Stepwise mutation of a minibinder against a Listeria PadR family regulator

The starting design is a 63-residue minibinder that lays two helices against a largely helical surface of a PadR family transcriptional regulator from Listeria. All structures and binding outcomes here come from computation, not measurement.

Target sequence: MSLKLVILGVLDHHKVHPYDIKRFLKHYKWDYLFQISDAKIYYAFESLEKGGFVKVSEVVENEKTPTKTIYAITETGRAQIEKELEKVFKKRCSFL

Starting design: SKKKLIEKAEKRSKESLEEYAETAKKEMKKASKKDKEEIQDDAAAFMVENLQELKKFKKRVLQ

Predicted structure:
Amino acid sequence: MSLKLVILGVLDHHKVHPYDIKRFLKHYKWDYLFQISDAKIYYAFESLEKGGFVKVSEVVENEKTPTKTIYAITETGRAQIEKELEKVFKKRCSFL
Amino acid sequence: SKKKLIEKAEKRSKESLEEYAETAKKEMKKASKKDKEEIQDDAAAFMVENLQELKKFKKRVLQ
Repeated sequence: MSLKLVILGVLDHHKVHPYDIKRFLKHYKWDYLFQISDAKIYYAFESLEKGGFVKVSEVVENEKTPTKTIYAITETGRAQIEKELEKVFKKRCSFL
Repeated sequence: SKKKLIEKAEKRSKESLEEYAETAKKEMKKASKKDKEEIQDDAAAFMVENLQELKKFKKRVLQ
């Protein structure tokens, strides 16, 4: 959930390759909080795509480098962000 | 200038996220497994809200 919410939050602003999430978290010194690994990030994107929250926006192919898949958030994904933020807000208000 | 206002807001947002992470790292070291998940959920929400607020600010400045 936590990593998936972060991924959705970034995709709400930018279309990204999964590796960009790792760079993003390291840039803000947040990588410790989520125990990120390449496997966890790719699995999270696979799960989000299966759920319809993200979709492939572009596939960049180059004969000399691995294929680069760029993802975008869907409208369902944007709705999920608001749902998850509402859960956190309710929790804060309910238990003072 | 508009550019300077945006750069200042981006810098403050980054500082806020870094400060949050430092506090959360200390809490994670002391936390039970259940509490760790809660800290992670709260951190994810904070980051997402921070990014949303920065985007709103930039949009207002560029109008």

Binder helix 1 runs along the target from His27 to Leu33. In helix 2, Ala44, Met47 and Val48 meet a mostly nonpolar patch that includes target Leu5, Val6, Phe24 and Trp30, while binder Glu49 pairs with target Arg92. Each step mutates the reference, the best binder so far.

1. Variant Leu17→Ile/Ala45→Ser has lower predicted affinity than the reference. Both positions keep their partners, but binder Tyr20 and Phe46 lose target Trp30, and binder Met47 loses target Leu25, suggesting that the surrounding packing loosens.

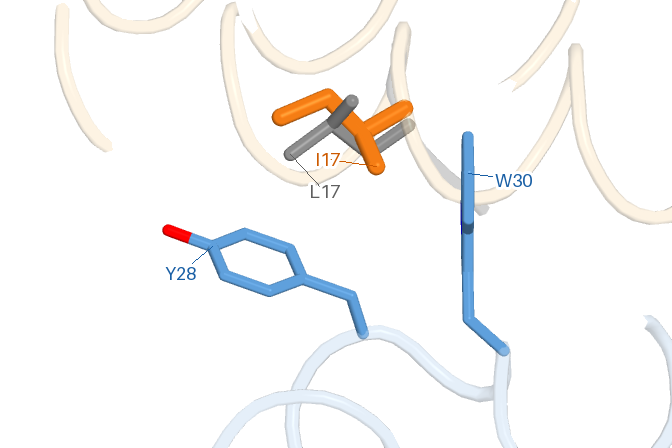
Leu17→Ile beside target Tyr28 and Trp30, with the old side chain gray, the new one orange and target residues blue. The close-ups each come from a single predicted structure, whose polar contacts are dashed; the text follows the consensus of the predictions, so the two can differ.

2. As a variant of the reference, Ala43→Gly/Leu51→Asn is predicted to be a weaker binder. Position 43 nearly loses touch with target Trp30, as does position 51 with target His13 and Phe24. Removing nonpolar surface from these rings is the likely cost.

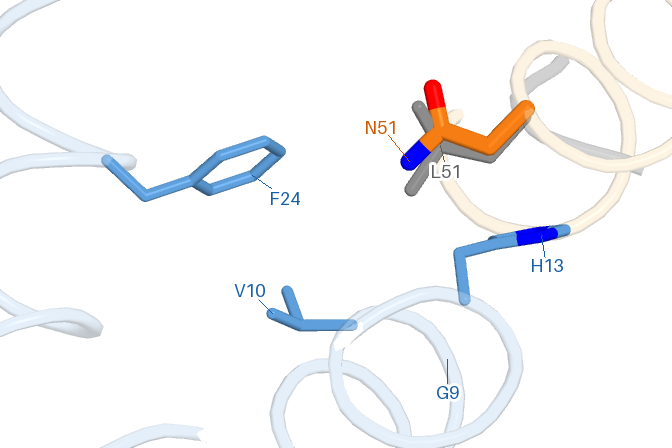
Leu51→Asn with target Gly9, Val10, His13 and Phe24.

3. Tyr20→Phe/Asp41→Glu is expected to leave the binder sticking about as before. Phe20 still rests on target Trp30, and the longer Glu41 reaches a salt bridge with target Lys91. The added ion pair brings no evident net gain, and the reference stands.

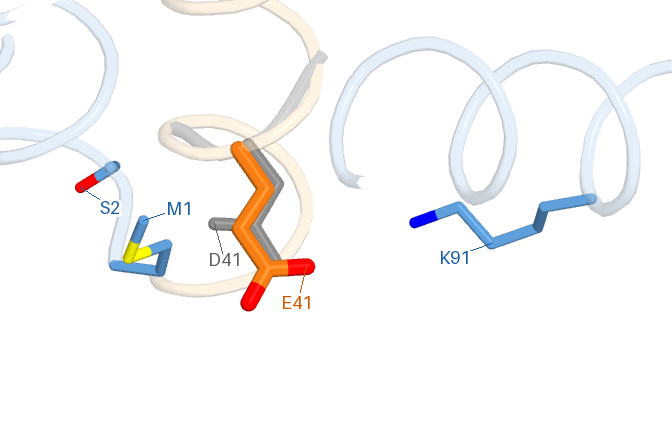
Asp41→Glu with target Met1, Ser2 and Lys91.

4. With Glu38→Trp/Asp41→Pro, computed affinity decreases. Trp38 lies against target Lys91 and Arg92, and binder Asp42 gains a salt bridge to that arginine. Position 41 remains marginal to the interface, so the loss may instead reflect proline straining helix 2.

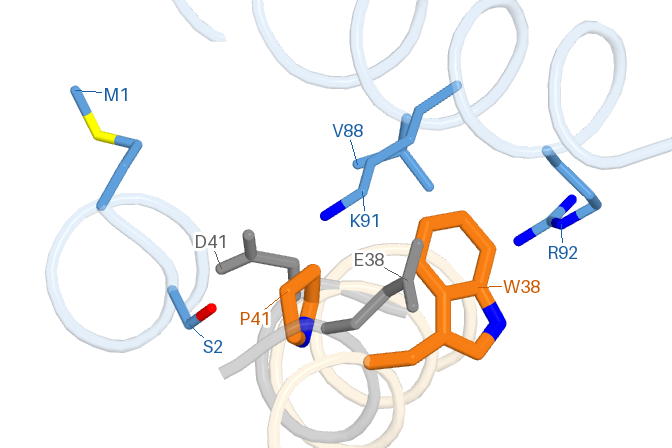
Glu38→Trp/Asp41→Pro near target Ser2, Val88, Lys91 and Arg92.

5. Glu18→Leu/Lys55→Arg is modelled as a roughly equal binder and is not kept. Arg55 adds a hydrogen bond to the backbone of target Asp12. Meanwhile position 18 gives up target Lys29 and binder Lys14 loses target His27, so the changes may cancel.

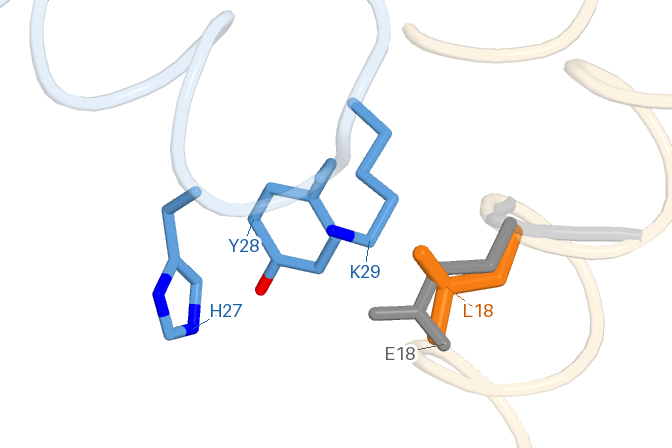
Glu18→Leu with target His27, Tyr28 and Lys29.

6. Tyr20→Lys/Lys55→Glu is predicted to make the binder stick more tightly, and becomes the reference. The two positions still touch target Trp30 and His13, respectively. Elsewhere, the backbone of binder Asp41 gains a hydrogen bond to target Ser2, and binder Asp42 a salt bridge to target Arg92. These may outweigh the packing that binder Phe46 and Leu51 lose, though neither mutation can be credited alone.

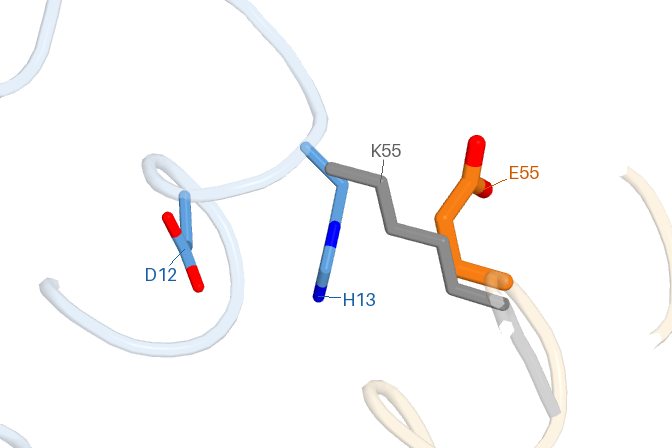
Lys55→Glu with target Asp12 and His13.

7. Variant Lys20→Glu/Glu55→Ile shows a large drop in predicted affinity. Direct contacts with target Trp30 and His13 persist, but binder Asp41 and Asp42 lose their polar links to target Ser2 and Arg92. The contacts do not reveal how either mutation causes this.

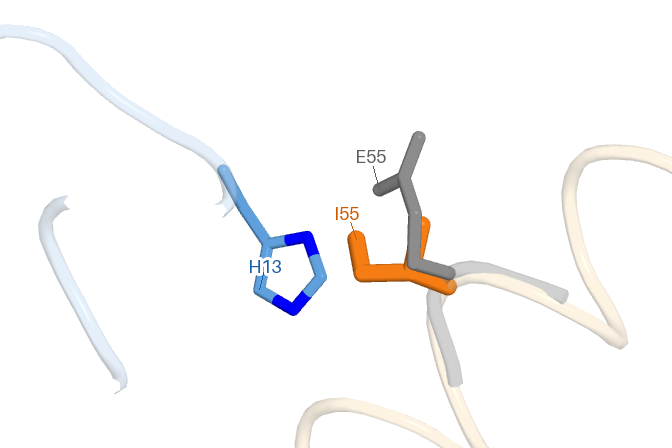
Glu55→Ile beside target His13.

8. Gln40→Asn/Glu55→Ala is computed to bind about as well as the reference, which stays. Asn40 retains target Phe34 and drops the hydrogen bond to the backbone of target Leu33, while its own backbone bonds to target Ser2. Ala55 still touches target His13, suggesting that an acid there is dispensable.

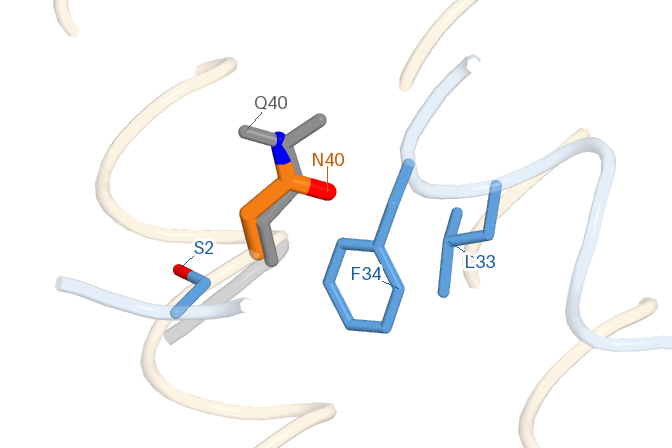
Gln40→Asn with target Ser2, Leu33 and Phe34.

9. Ala21→Gly/Gln40→Met tightens the predicted grip and is carried forward. Met40 trades a hydrogen bond for packing against target Leu33 as well as Phe34, a nonpolar pair that plausibly suits methionine. Gly21 only grazes target Trp30, binder Leu17 stops packing against that ring, and binder Asp41 loses its bonds to target Ser2. The separate effects of the two mutations are unresolved.

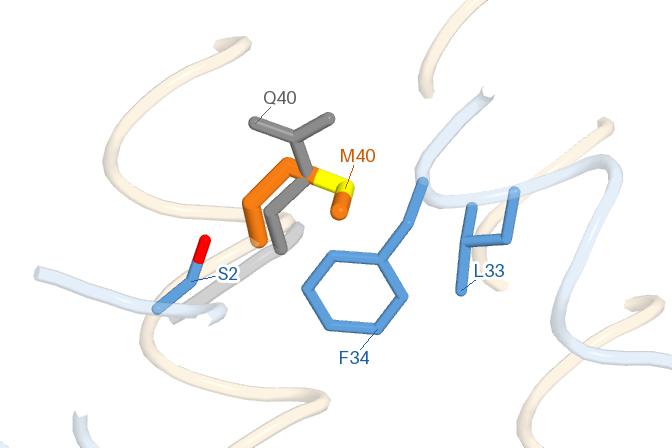
Gln40→Met with target Ser2, Leu33 and Phe34.

10. For Met47→Leu/Glu55→Lys, modelled affinity decreases. Leu47 keeps target Phe24 and Trp30 but misses Val6 and Leu25, which the longer methionine reaches. Lys55 still meets target His13, although undoing part of step 6 may also contribute.

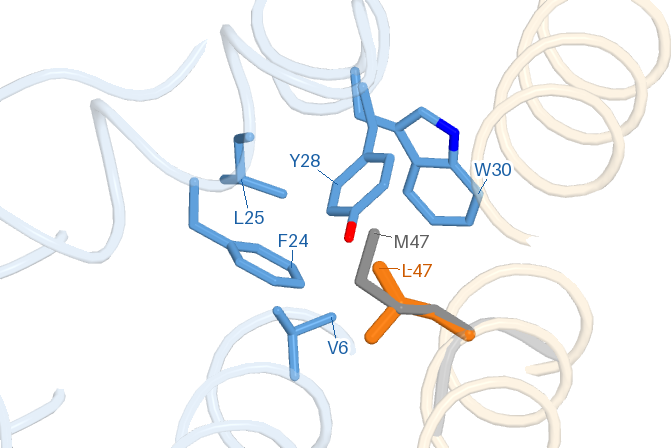
Met47→Leu among target Val6, Phe24, Leu25, Tyr28 and Trp30.

11. Glu49→Thr/Gln52→Arg is predicted to be about as effective a binder as the reference and is not adopted. Arg52 forms salt bridges with target Asp12 and Glu82, which glutamine scarcely reaches. Position 49 loses its bridge to target Arg92 and binder Met47 loses target Leu25, perhaps offsetting the gain.

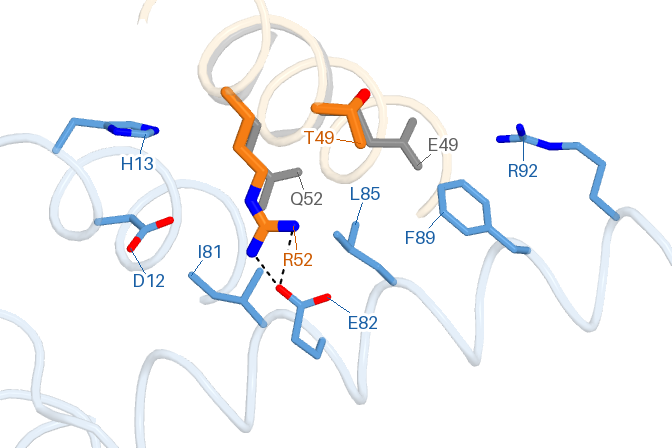
Glu49→Thr/Gln52→Arg near target Asp12, Glu82, Leu85 and Arg92.

12. Leu17→Asp/Glu55→Asp is expected to make the binder stick far less tightly. The variant cannot be placed reliably, so its contacts are unknown. In the reference, Leu17 lies against target Tyr28, and a short, charged side chain probably substitutes poorly beside that ring.

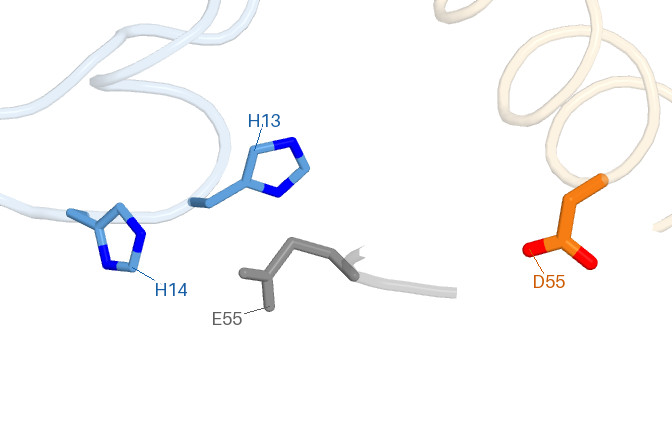
Glu55→Asp, overlaid on the reference pose, with target His13 and His14.

13. Variant Glu18→Leu/Ala44→Lys has sharply reduced computed affinity, and its binding mode is uncertain. Ala44 normally fits against target Ser2 and Leu5, where a long, charged lysine may find no room. Leu18 is tolerated in step 5, on a different background, making Lys44 the likelier cause.

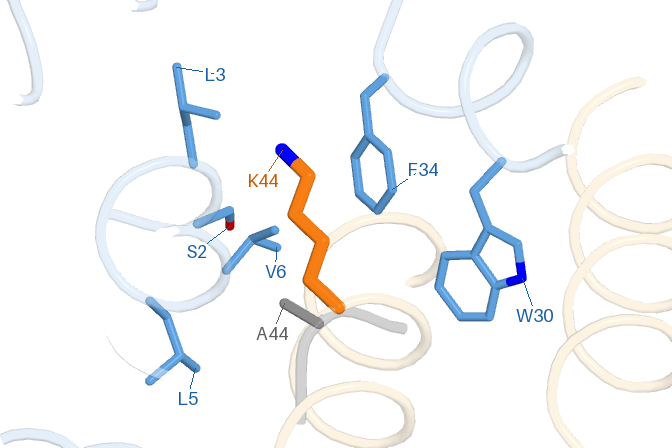
Ala44→Lys near target Ser2, Leu5, Val6, Trp30 and Phe34.

14. Lys25→Glu/Glu49→Lys is modelled as a comparable binder, leaving the reference unchanged. Position 25 stays at the fringe, near target Tyr32 and Leu33. Lys49 exchanges target Leu85 and Arg92 for Phe89, and binder Gln52 gains a hydrogen bond to target Glu82. As in step 11, the salt bridge from position 49 appears replaceable.

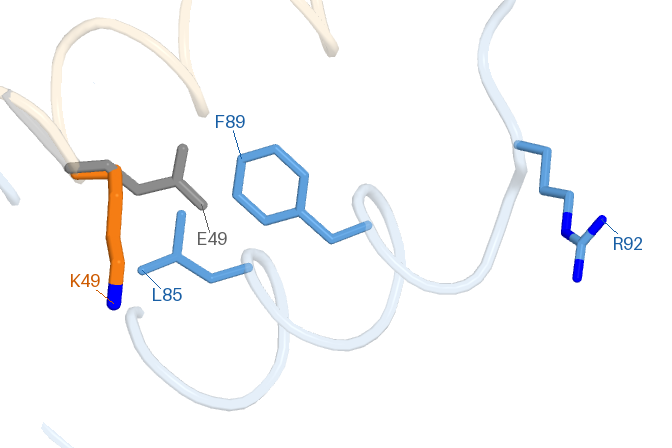
Glu49→Lys with target Leu85, Phe89 and Arg92.

15. Leu17→Phe/Glu18→Asp greatly loosens the predicted hold. Phe17 adds packing against target Trp30, but the shorter Asp18 loses target Lys29 and hardly reaches Tyr28. Binder Met40 also parts from target Leu33, so the bulkier ring may disturb the neighbouring fit.

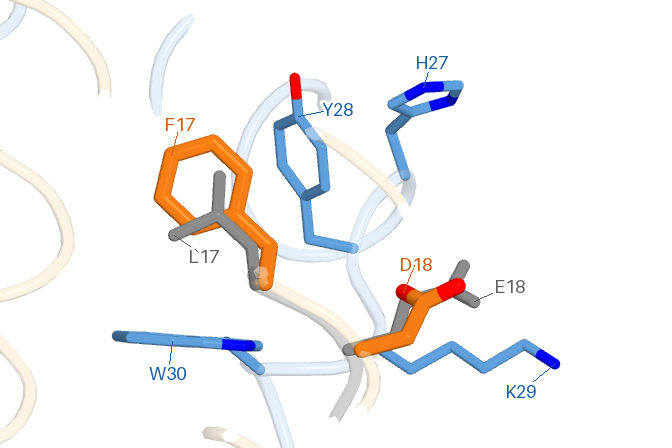
Leu17→Phe/Glu18→Asp with target His27, Tyr28, Lys29 and Trp30.

16. With Val48→Glu/Glu55→Leu, predicted affinity falls steeply, and no dependable bound arrangement emerges. Val48 sits among target Leu5, Gly9 and Leu85, where burying a carboxylate would probably be costly. Leu55 may share responsibility, since step 7 also pairs a large nonpolar residue there with a steep fall.

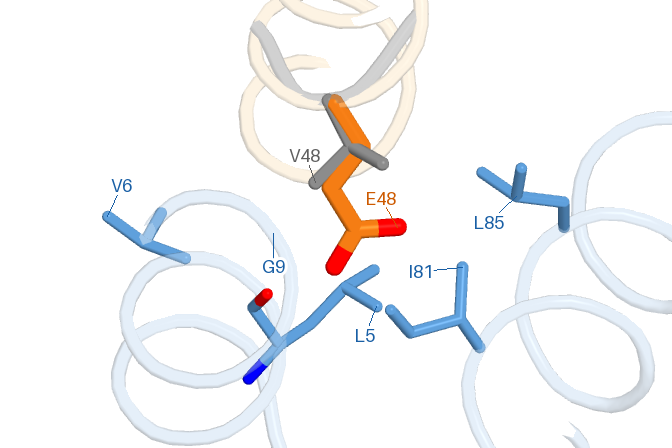
Val48→Glu, overlaid on the reference pose, with target Leu5, Val6, Gly9, Ile81 and Leu85.

17. Ala45→Leu/Met47→Ile is computed to be a much weaker binder. Leu45 gains target Leu5 and Glu84, but Ile47, like leucine in step 10, misses target Val6 and Leu25. Binder Val48 also loses target Gly9, and binder Asp42 its salt bridge. Extra bulk at 45 and shorter reach at 47 may together unseat helix 2.

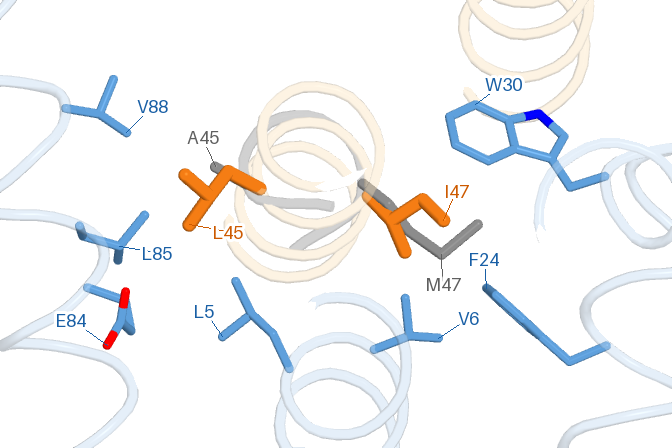
Ala45→Leu/Met47→Ile near target Leu5, Val6, Phe24, Trp30, Glu84 and Val88.

18. Glu18→Asp/Ala43→Arg is predicted to make the binder stick far less tightly, with no trustworthy placement on the target. Arginine may crowd target Trp30 where Ala43 fits. Asp18 also features in the large loss at step 15, so either mutation could be responsible.

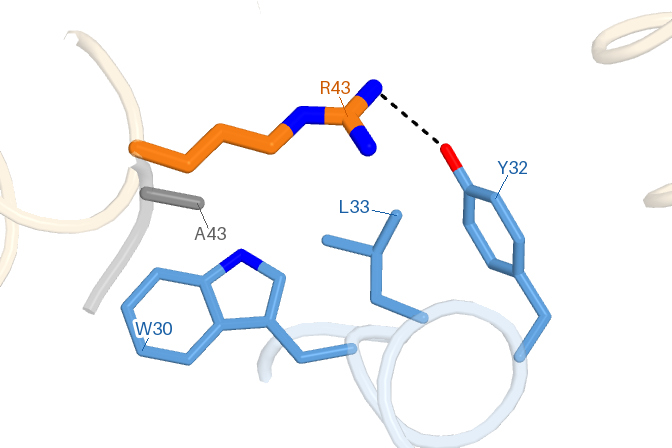
Ala43→Arg with target Trp30, Tyr32 and Leu33.

The best design is the one from step 9, carrying Tyr20→Lys/Ala21→Gly/Gln40→Met/Lys55→Glu. It is predicted to bind far better than the start, and its interface is modelled with confidence.

Final design: SKKKLIEKAEKRSKESLEEKGETAKKEMKKASKKDKEEIMDDAAAFMVENLQELEKFKKRVLQ

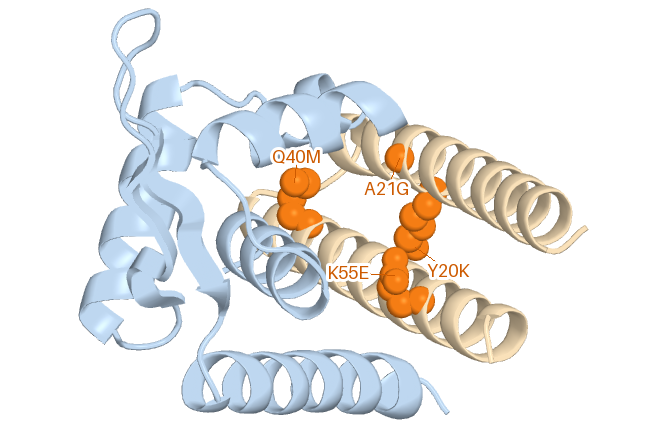
The final complex, with the target pale blue, the binder pale orange and side chains that differ from the start as orange spheres.

The predictions favor a closely fitted nonpolar face on binder helix 2, although paired mutations make each assignment an inference. Long, unbranched Met47 spans target Val6, Phe24, Leu25 and Trp30. Binder Val48 covers target Leu5, Gly9 and Leu85, binder Leu51 meets target Val10 and Phe24, and binder Met40 lies on target Leu33 and Phe34. Alanine is preferred at binder positions 43, 44 and 45. On helix 1, Leu17 and Glu18 suit target Tyr28, with binder Lys20 beside target Trp30.

At the edge, binder Asp42 and Glu49 pair with target Arg92, but position 49 tolerates change and added salt bridges bring no reliable gain. Glutamate or alanine serves at binder position 55. The predictions argue against charge or bulk at the three alanine sites, polar residues at 48 or 51, branched replacements for Met47, aspartate at 17 or 18, and proline within helix 2.